# Fitting a minibinder to an arginine-rich site on a La-type domain

A site that mixes arginines with aromatic rings poses two chemical problems at once. Its flexible, positively charged side chains need partners that compete with water, while its rings need a close nonpolar fit. The target here, the HTH La-type RNA-binding domain-containing protein from Emiliania huxleyi, presents such a site to a minibinder of 84 residues.

Target sequence: MAEAASDSSLAPPAELVSQLGFYFSDSNLRRDRFLIRLTGADGTGAVPIETLATFNRVAAHTQDVGVIVAALRQAPGLVVSDDEQSVRRVSPLP

Starting binder sequence: GTYNGEATAEVLSKDRDEDGKIYTAILYDADDNVYENAIVYDTNKLLANVSDDIRQIDIDAEITIDGDDVTAIITAIFDILPGH

The target contributes F22, Y23, N28, R31, R33, F34, L35, R37, N56 and R57 from helices, and D32 and F55 from loops. Each design edits the parent, meaning the best binder so far, and is compared with it. All structures and outcomes here are computed predictions, plausible but unverified by measurement.

## Design 1: Y28F and D53N

Together, Y28F and D53N are predicted to make the binder less potent at binding than the parent. On strand 2, binder Y28 rests against target R33 and hydrogen-bonds to target R37. Phenylalanine keeps the packing but lacks the hydroxyl for that bond. In a binder loop, neutral N53 gives up the salt bridge from D53 to target R57. Two arginines lose a partner at once, so the cost cannot be assigned to either edit.

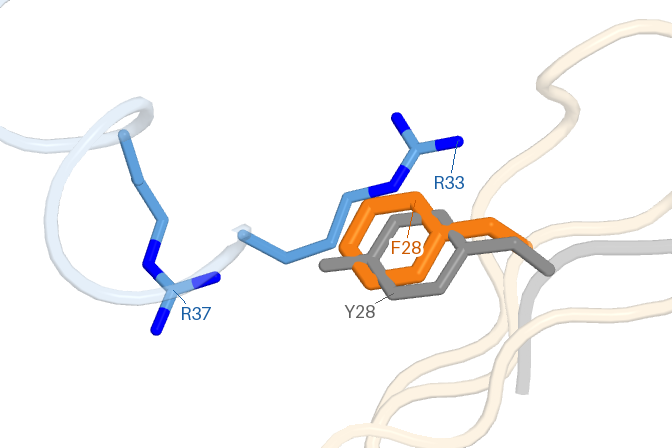
Y28F beside target R33 and R37, with the old side chain in gray, the new one in orange and target residues in blue. Here and below, any dashes link polar atoms that lie close in one sampled model; the discussion ignores those that don't recur across predictions.

## Design 2: R55K

Compared with the parent, the binder carrying R55K shows a loss of predicted affinity. Binder R55, on strand 5, lies against target D32, forms a salt bridge with it and hydrogen-bonds to target N28. Lysine preserves the D32 contacts, and binder L81 now touches that aspartate too, but the N28 bond disappears. A single amine probably spans two partners less readily than arginine's broad guanidinium group.

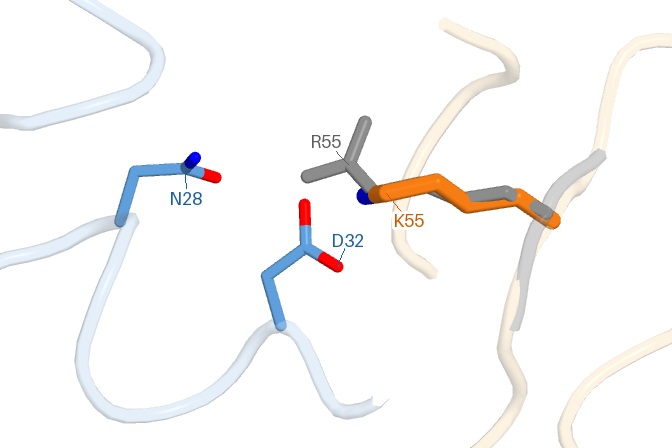
R55K with target N28 and D32.

## Design 3: L81N

For L81N, the computed binding verdict is strongly unfavorable. Binder L81, on strand 6, leans on target R31, and with asparagine there the binder cannot be placed reliably. Arginine has a hydrocarbon stem beneath its charge, which plausibly suits leucine better than a short, polar amide.

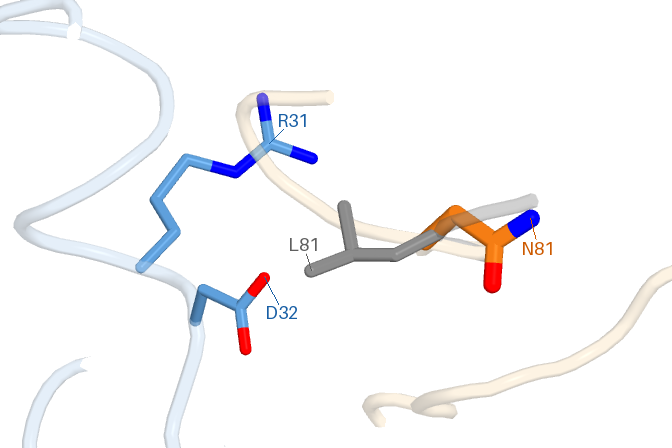
L81N overlaid on the parent's pose, near target R31 and D32.

## Design 4: H84V

The H84V variant is predicted to bind much less strongly than the parent. H84 ends the binder's terminal loop, nestling among target Y23, F34 and F55 and hydrogen-bonding to target D32. Its backbone also bonds to target Y23 and the backbone of target R57. The variant has no dependable bound arrangement, perhaps because short, branched valine supplies neither a ring nor a polar tip.

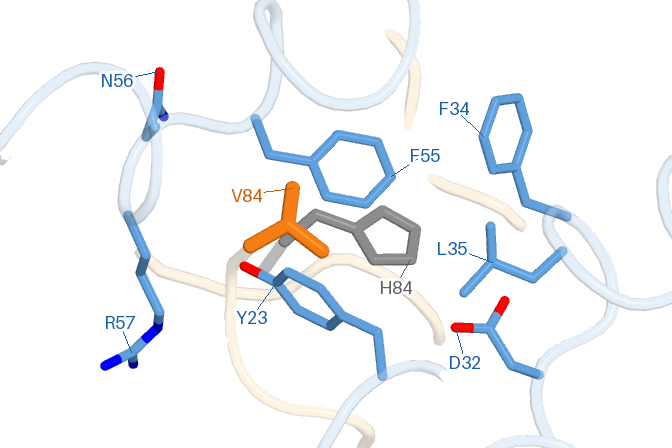
H84V among target Y23, D32, F34, L35, F55, N56 and R57.

## Design 5: D79E

When you put D79E into the binder, predicted affinity holds about level. Either acid at this strand 6 position forms a salt bridge with target R31, whose flexibility may accommodate glutamate's extra methylene. With no clear gain, the parent keeps D79.

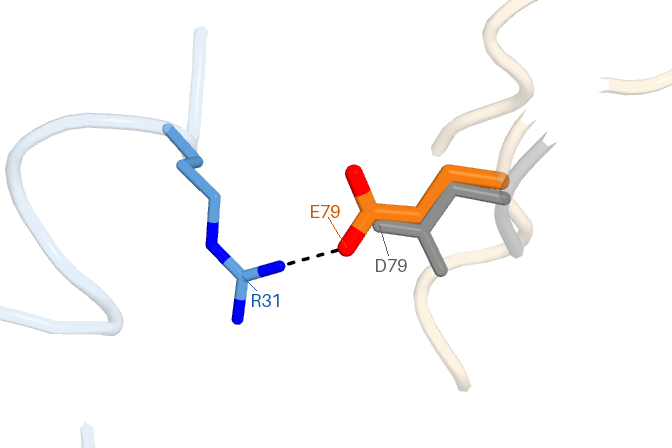
D79E next to target R31.

## Design 6: R55Y

R55Y is expected to impair binding. Tyrosine settles against target F34 and abandons arginine's bonds to target N28 and D32. Elsewhere, binder L81 gains contact with target D32, while binder E10 loses its packing against target R33. The new aromatic contact apparently does not repay these losses in this parent.

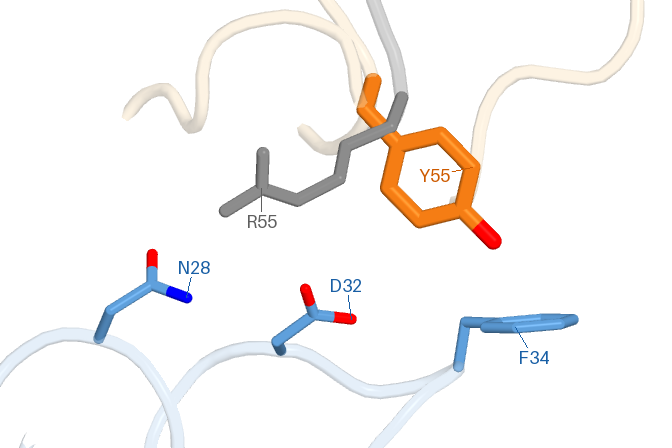
R55Y with target N28, D32 and F34.

## Design 7: P82A

P82A is predicted to leave the binder far less potent at binding than the parent. Binder P82, on strand 6, only grazes target R57, yet the alanine variant yields no trustworthy complex. Direct contacts do not explain this. Proline restricts backbone rotation, so it may hold the neighboring binder residues G83 and H84 in position.

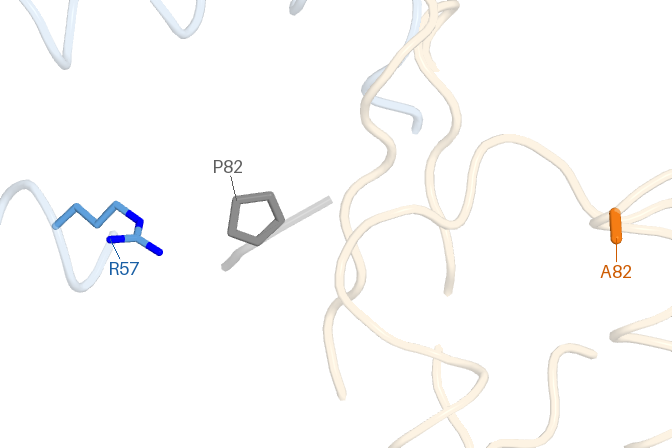
P82A superimposed on the parent's pose, beside target R57.

## Design 8: E10D

Relative to the parent, the E10D binder shows a loss of modelled affinity. From strand 1, binder E10 lies across target R33 and F34 and forms a salt bridge with target R37. Aspartate merely brushes F34, and the bond from binder R55 to target N28 also goes. Since the charge is unchanged, the likely problem is the shorter reach.

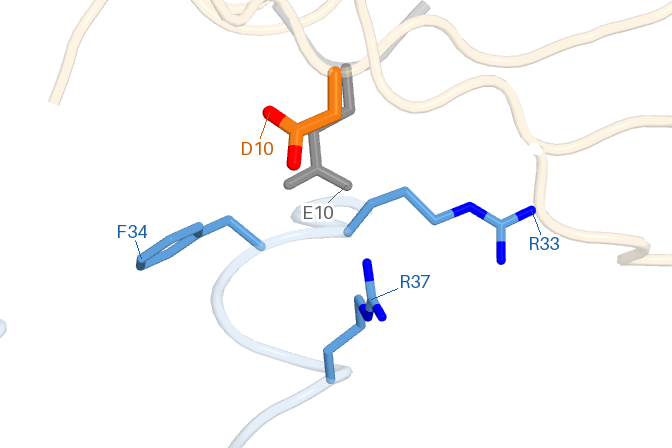
E10D facing target R33, F34 and R37.

## Design 9: R55L and H84Q

For R55L with H84Q, the predicted verdict is strongly unfavorable. No reliable binding mode emerges. Leucine cannot reproduce arginine's polar bonds to target N28 and D32, and glutamine has no ring to set against target Y23, F34 and F55. Either deficit could matter, and this design cannot separate them.

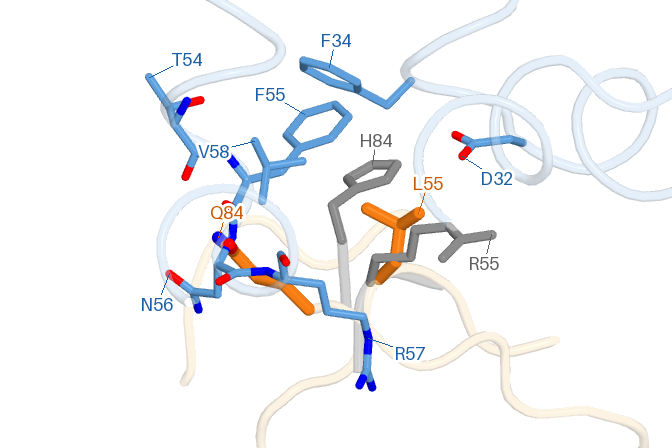
R55L and H84Q laid onto the parent's pose, with target residues including D32, F34, F55 and R57.

## Design 10: L81M

In the model, the L81M variant binds more strongly than the parent. Methionine retains leucine's contact with target R31 and extends to target D32. Its longer, unbranched chain probably follows this surface more closely, while keeping the nonpolar character that asparagine lacks. L81M is carried forward into the new parent.

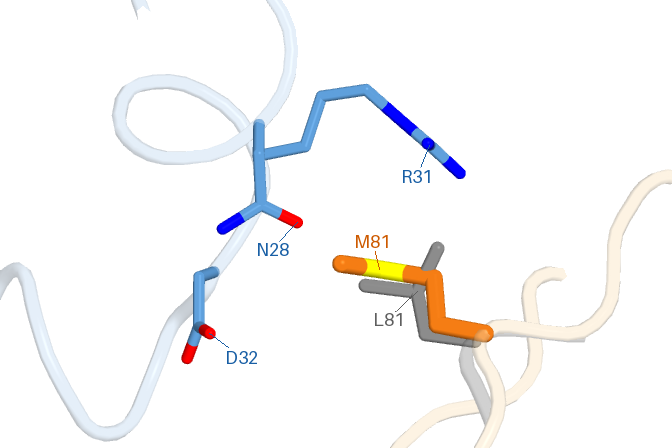
L81M alongside target N28, R31 and D32.

## Design 11: R55F and G83E

When you introduce R55F and G83E together, computed affinity stays about the same. Binder F55 exchanges the bonds to target N28 and D32 for packing against target F34. In the binder's terminal loop, E83 keeps glycine's backbone hydrogen bond to target R57.

The similar exchange in R55Y is unfavorable, and the contacts do not explain the difference. The added acid, the missing hydroxyl or the presence of M81 could each contribute. Neither edit is kept.

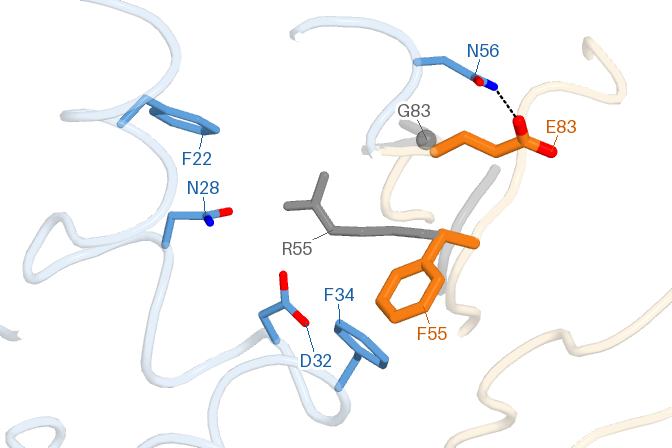
R55F and G83E with target F22, N28, D32, F34 and N56.

## Design 12: E10D

E10D, now made in the M81 parent, is expected to impair binding severely. Aspartate still meets target F34 but loses target R33 and the salt bridge to target R37. Binder E36 picks up R37, while the hydrogen bonds from binder Y28 to R37 and binder R55 to target N28 vanish. A substitute salt bridge seems insufficient when the surrounding network is disturbed.

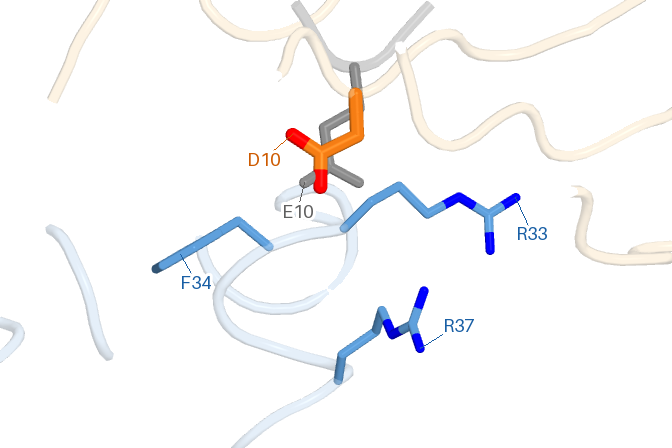
E10D in the M81 parent, near target R33, F34 and R37.

## Design 13: H84N

H84N is predicted to render the binder far less potent at binding than the parent. Asparagine preserves both backbone hydrogen bonds and the contact with target F55, but loses the packing against target Y23 and F34 and the bond to target D32. Binder E10 also parts from target R33, and binder R55 loses its bond to target N28. Backbone anchoring appears inadequate without a side chain that fills this aromatic pocket.

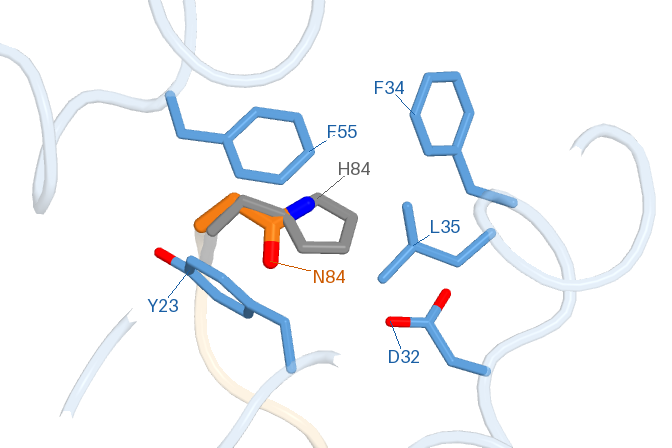
H84N amid target Y23, D32, F34, L35 and F55.

## Design 14: E10P and P82K

Against the parent, the binder carrying E10P and P82K shows a large loss of predicted affinity. Its placement on the target becomes uncertain. Proline at binder position 10 removes the acid that pairs with target R37 and may distort strand 1. Lysine at position 82 removes a backbone restraint and brings positive charge near target R57. The share of each edit is unknown.

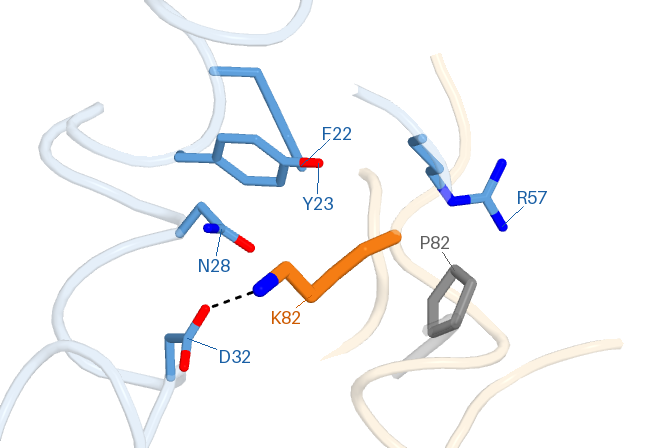
P82K with target F22, Y23, N28, D32 and R57.

## Design 15: A30E and H84Y

For A30E with H84Y, the computed binding verdict is favorable. Binder Y84 keeps all of histidine's contacts, including the hydrogen bond to target D32, and adds packing against target D32 and L35. Binder position 30, in a loop, makes no lasting target contact as either alanine or glutamate.

A fuller pocket is a plausible explanation, but extra negative charge could also help at a distance, and neither edit is tested alone. Both join L81M in the new parent.

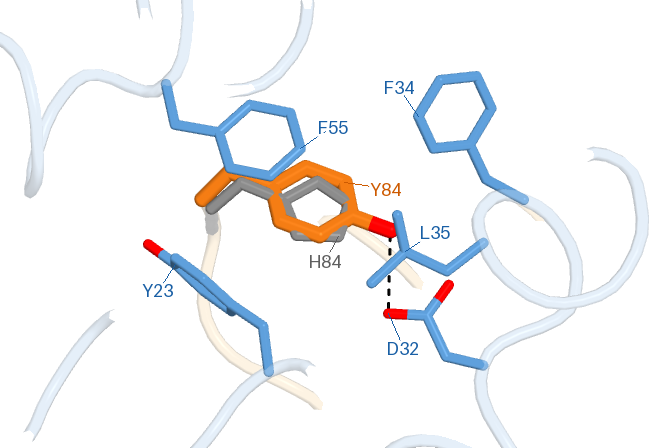
H84Y among target Y23, D32, F34, L35 and F55.

## Design 16: Y28F and R55F

The variant with Y28F and R55F is predicted to bind much less strongly than the parent. The model finds no convincing way to seat it. The edits remove the binder hydroxyl that bonds to target R37 and the guanidinium that links target N28 and D32. R55F is tolerated alongside G83E, which casts some suspicion on Y28F, but both the parent and the companion edit differ here.

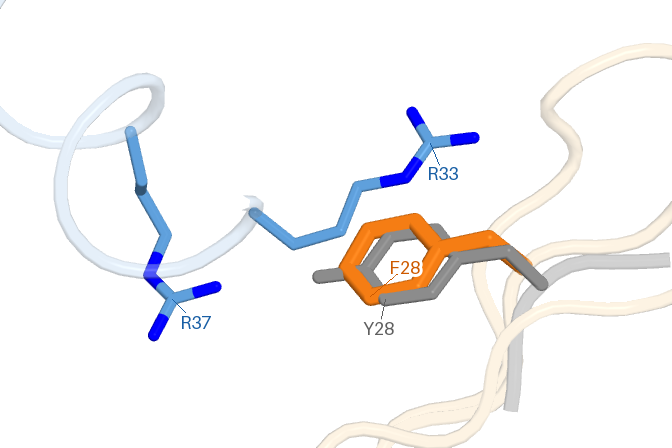
Y28F near target R33 and R37.

## Design 17: G83A and Y84F

When you put G83A and Y84F into the binder, predicted affinity falls sharply. Binder A83 retains the backbone bond to target R57. F84 still sits among target Y23, F34, L35 and F55 and adds a backbone bond to target N56, but loses its contacts with target D32 and its backbone bond to Y23. Binder R55 also releases target N28.

The missing hydroxyl is a reasonable suspect, although alanine may also constrain the loop.

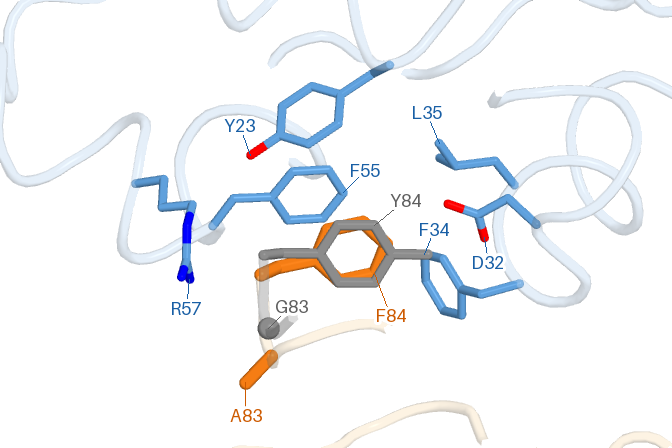
G83A and Y84F with target Y23, D32, F34, L35, F55 and R57.

## Design 18: E10D and R55L

E10D combined with R55L is expected to impair binding greatly. No bound geometry is reliable enough to read new contacts from. The shorter acid probably struggles to reach target R37, as in both earlier E10D designs, and leucine has no polar group for target N28 or D32. Their separate costs are unresolved.

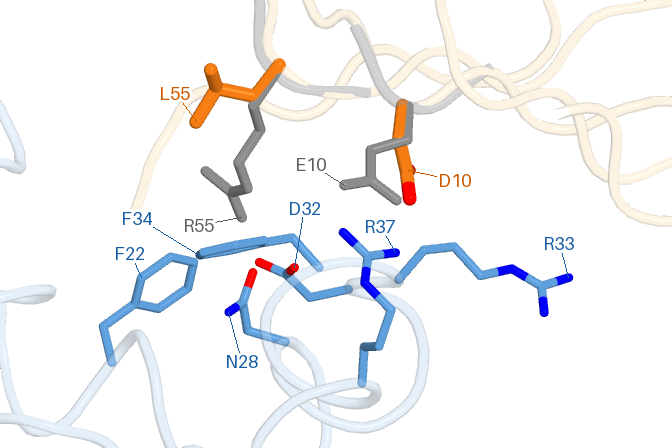
E10D and R55L overlaid on the parent's pose, with target F22, N28, D32, R33, F34 and R37.

## Design 19: Y28N

Y28N is predicted to make the binder less potent at binding than the parent. The new asparagine still touches target R33 but makes no hydrogen bond to target R37, and binder E10 loses its packing against target F34. Polarity alone seems insufficient, since tyrosine's ring probably serves to carry its hydroxyl out to R37. The parent keeps Y28.

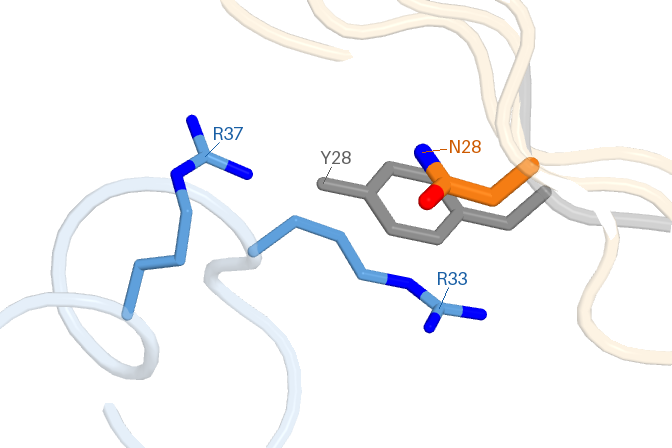
Y28N beside target R33 and R37.

## What this target wants from a binder

The best binder overall is design 15, which carries A30E, L81M and H84Y. It is predicted to bind better than the starting design, and its interface is modelled with confidence.

Final binder sequence: GTYNGEATAEVLSKDRDEDGKIYTAILYDEDDNVYENAIVYDTNKLLANVSDDIRQIDIDAEITIDGDDVTAIITAIFDIMPGY

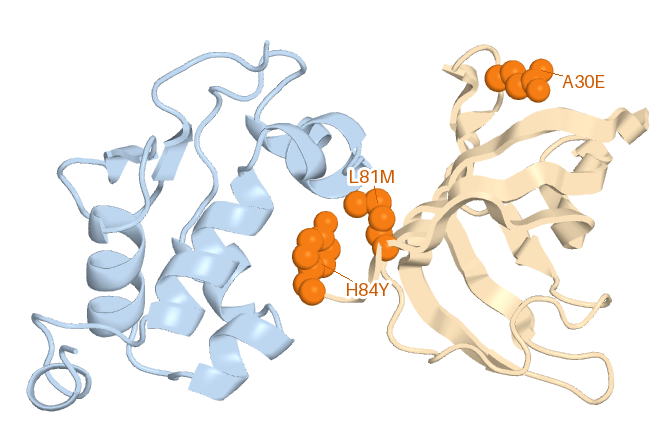
The final complex, with the target in pale blue, the binder in pale orange and the side chains changed by A30E, L81M and H84Y as orange spheres.

The predictions favor a ring with a hydrogen-bonding group at binder position 84, able to fill the pocket of target Y23, F34 and F55 while reaching target D32. Histidine does both, and tyrosine, tested together with A30E, also reaches target L35. Nearby, they favor a flexible nonpolar side chain at 81, with methionine ahead of leucine, and proline at 82. Position 83 contacts the target through its backbone.

Around the target's arginines, the predictions favor partners with sufficient reach, particularly binder E10 and Y28 for target R33 and R37. Either acid serves at binder position 79, opposite target R31. The final binder also pairs D53 with target R57 and its own D32 with target R33, while its Q56 bonds to the target backbone, though none of these three is probed alone. Arginine is the best-supported choice at binder position 55, even though phenylalanine is tolerated in one pairing.

The models argue against shortening E10, replacing Y28 with a residue that cannot bond to target R37, putting a small polar residue at 81, removing P82, or stripping position 84 of its ring or polar tip. Even edits that preserve charge can lower predicted affinity here, so a side chain's length and shape deserve as much attention as its charge.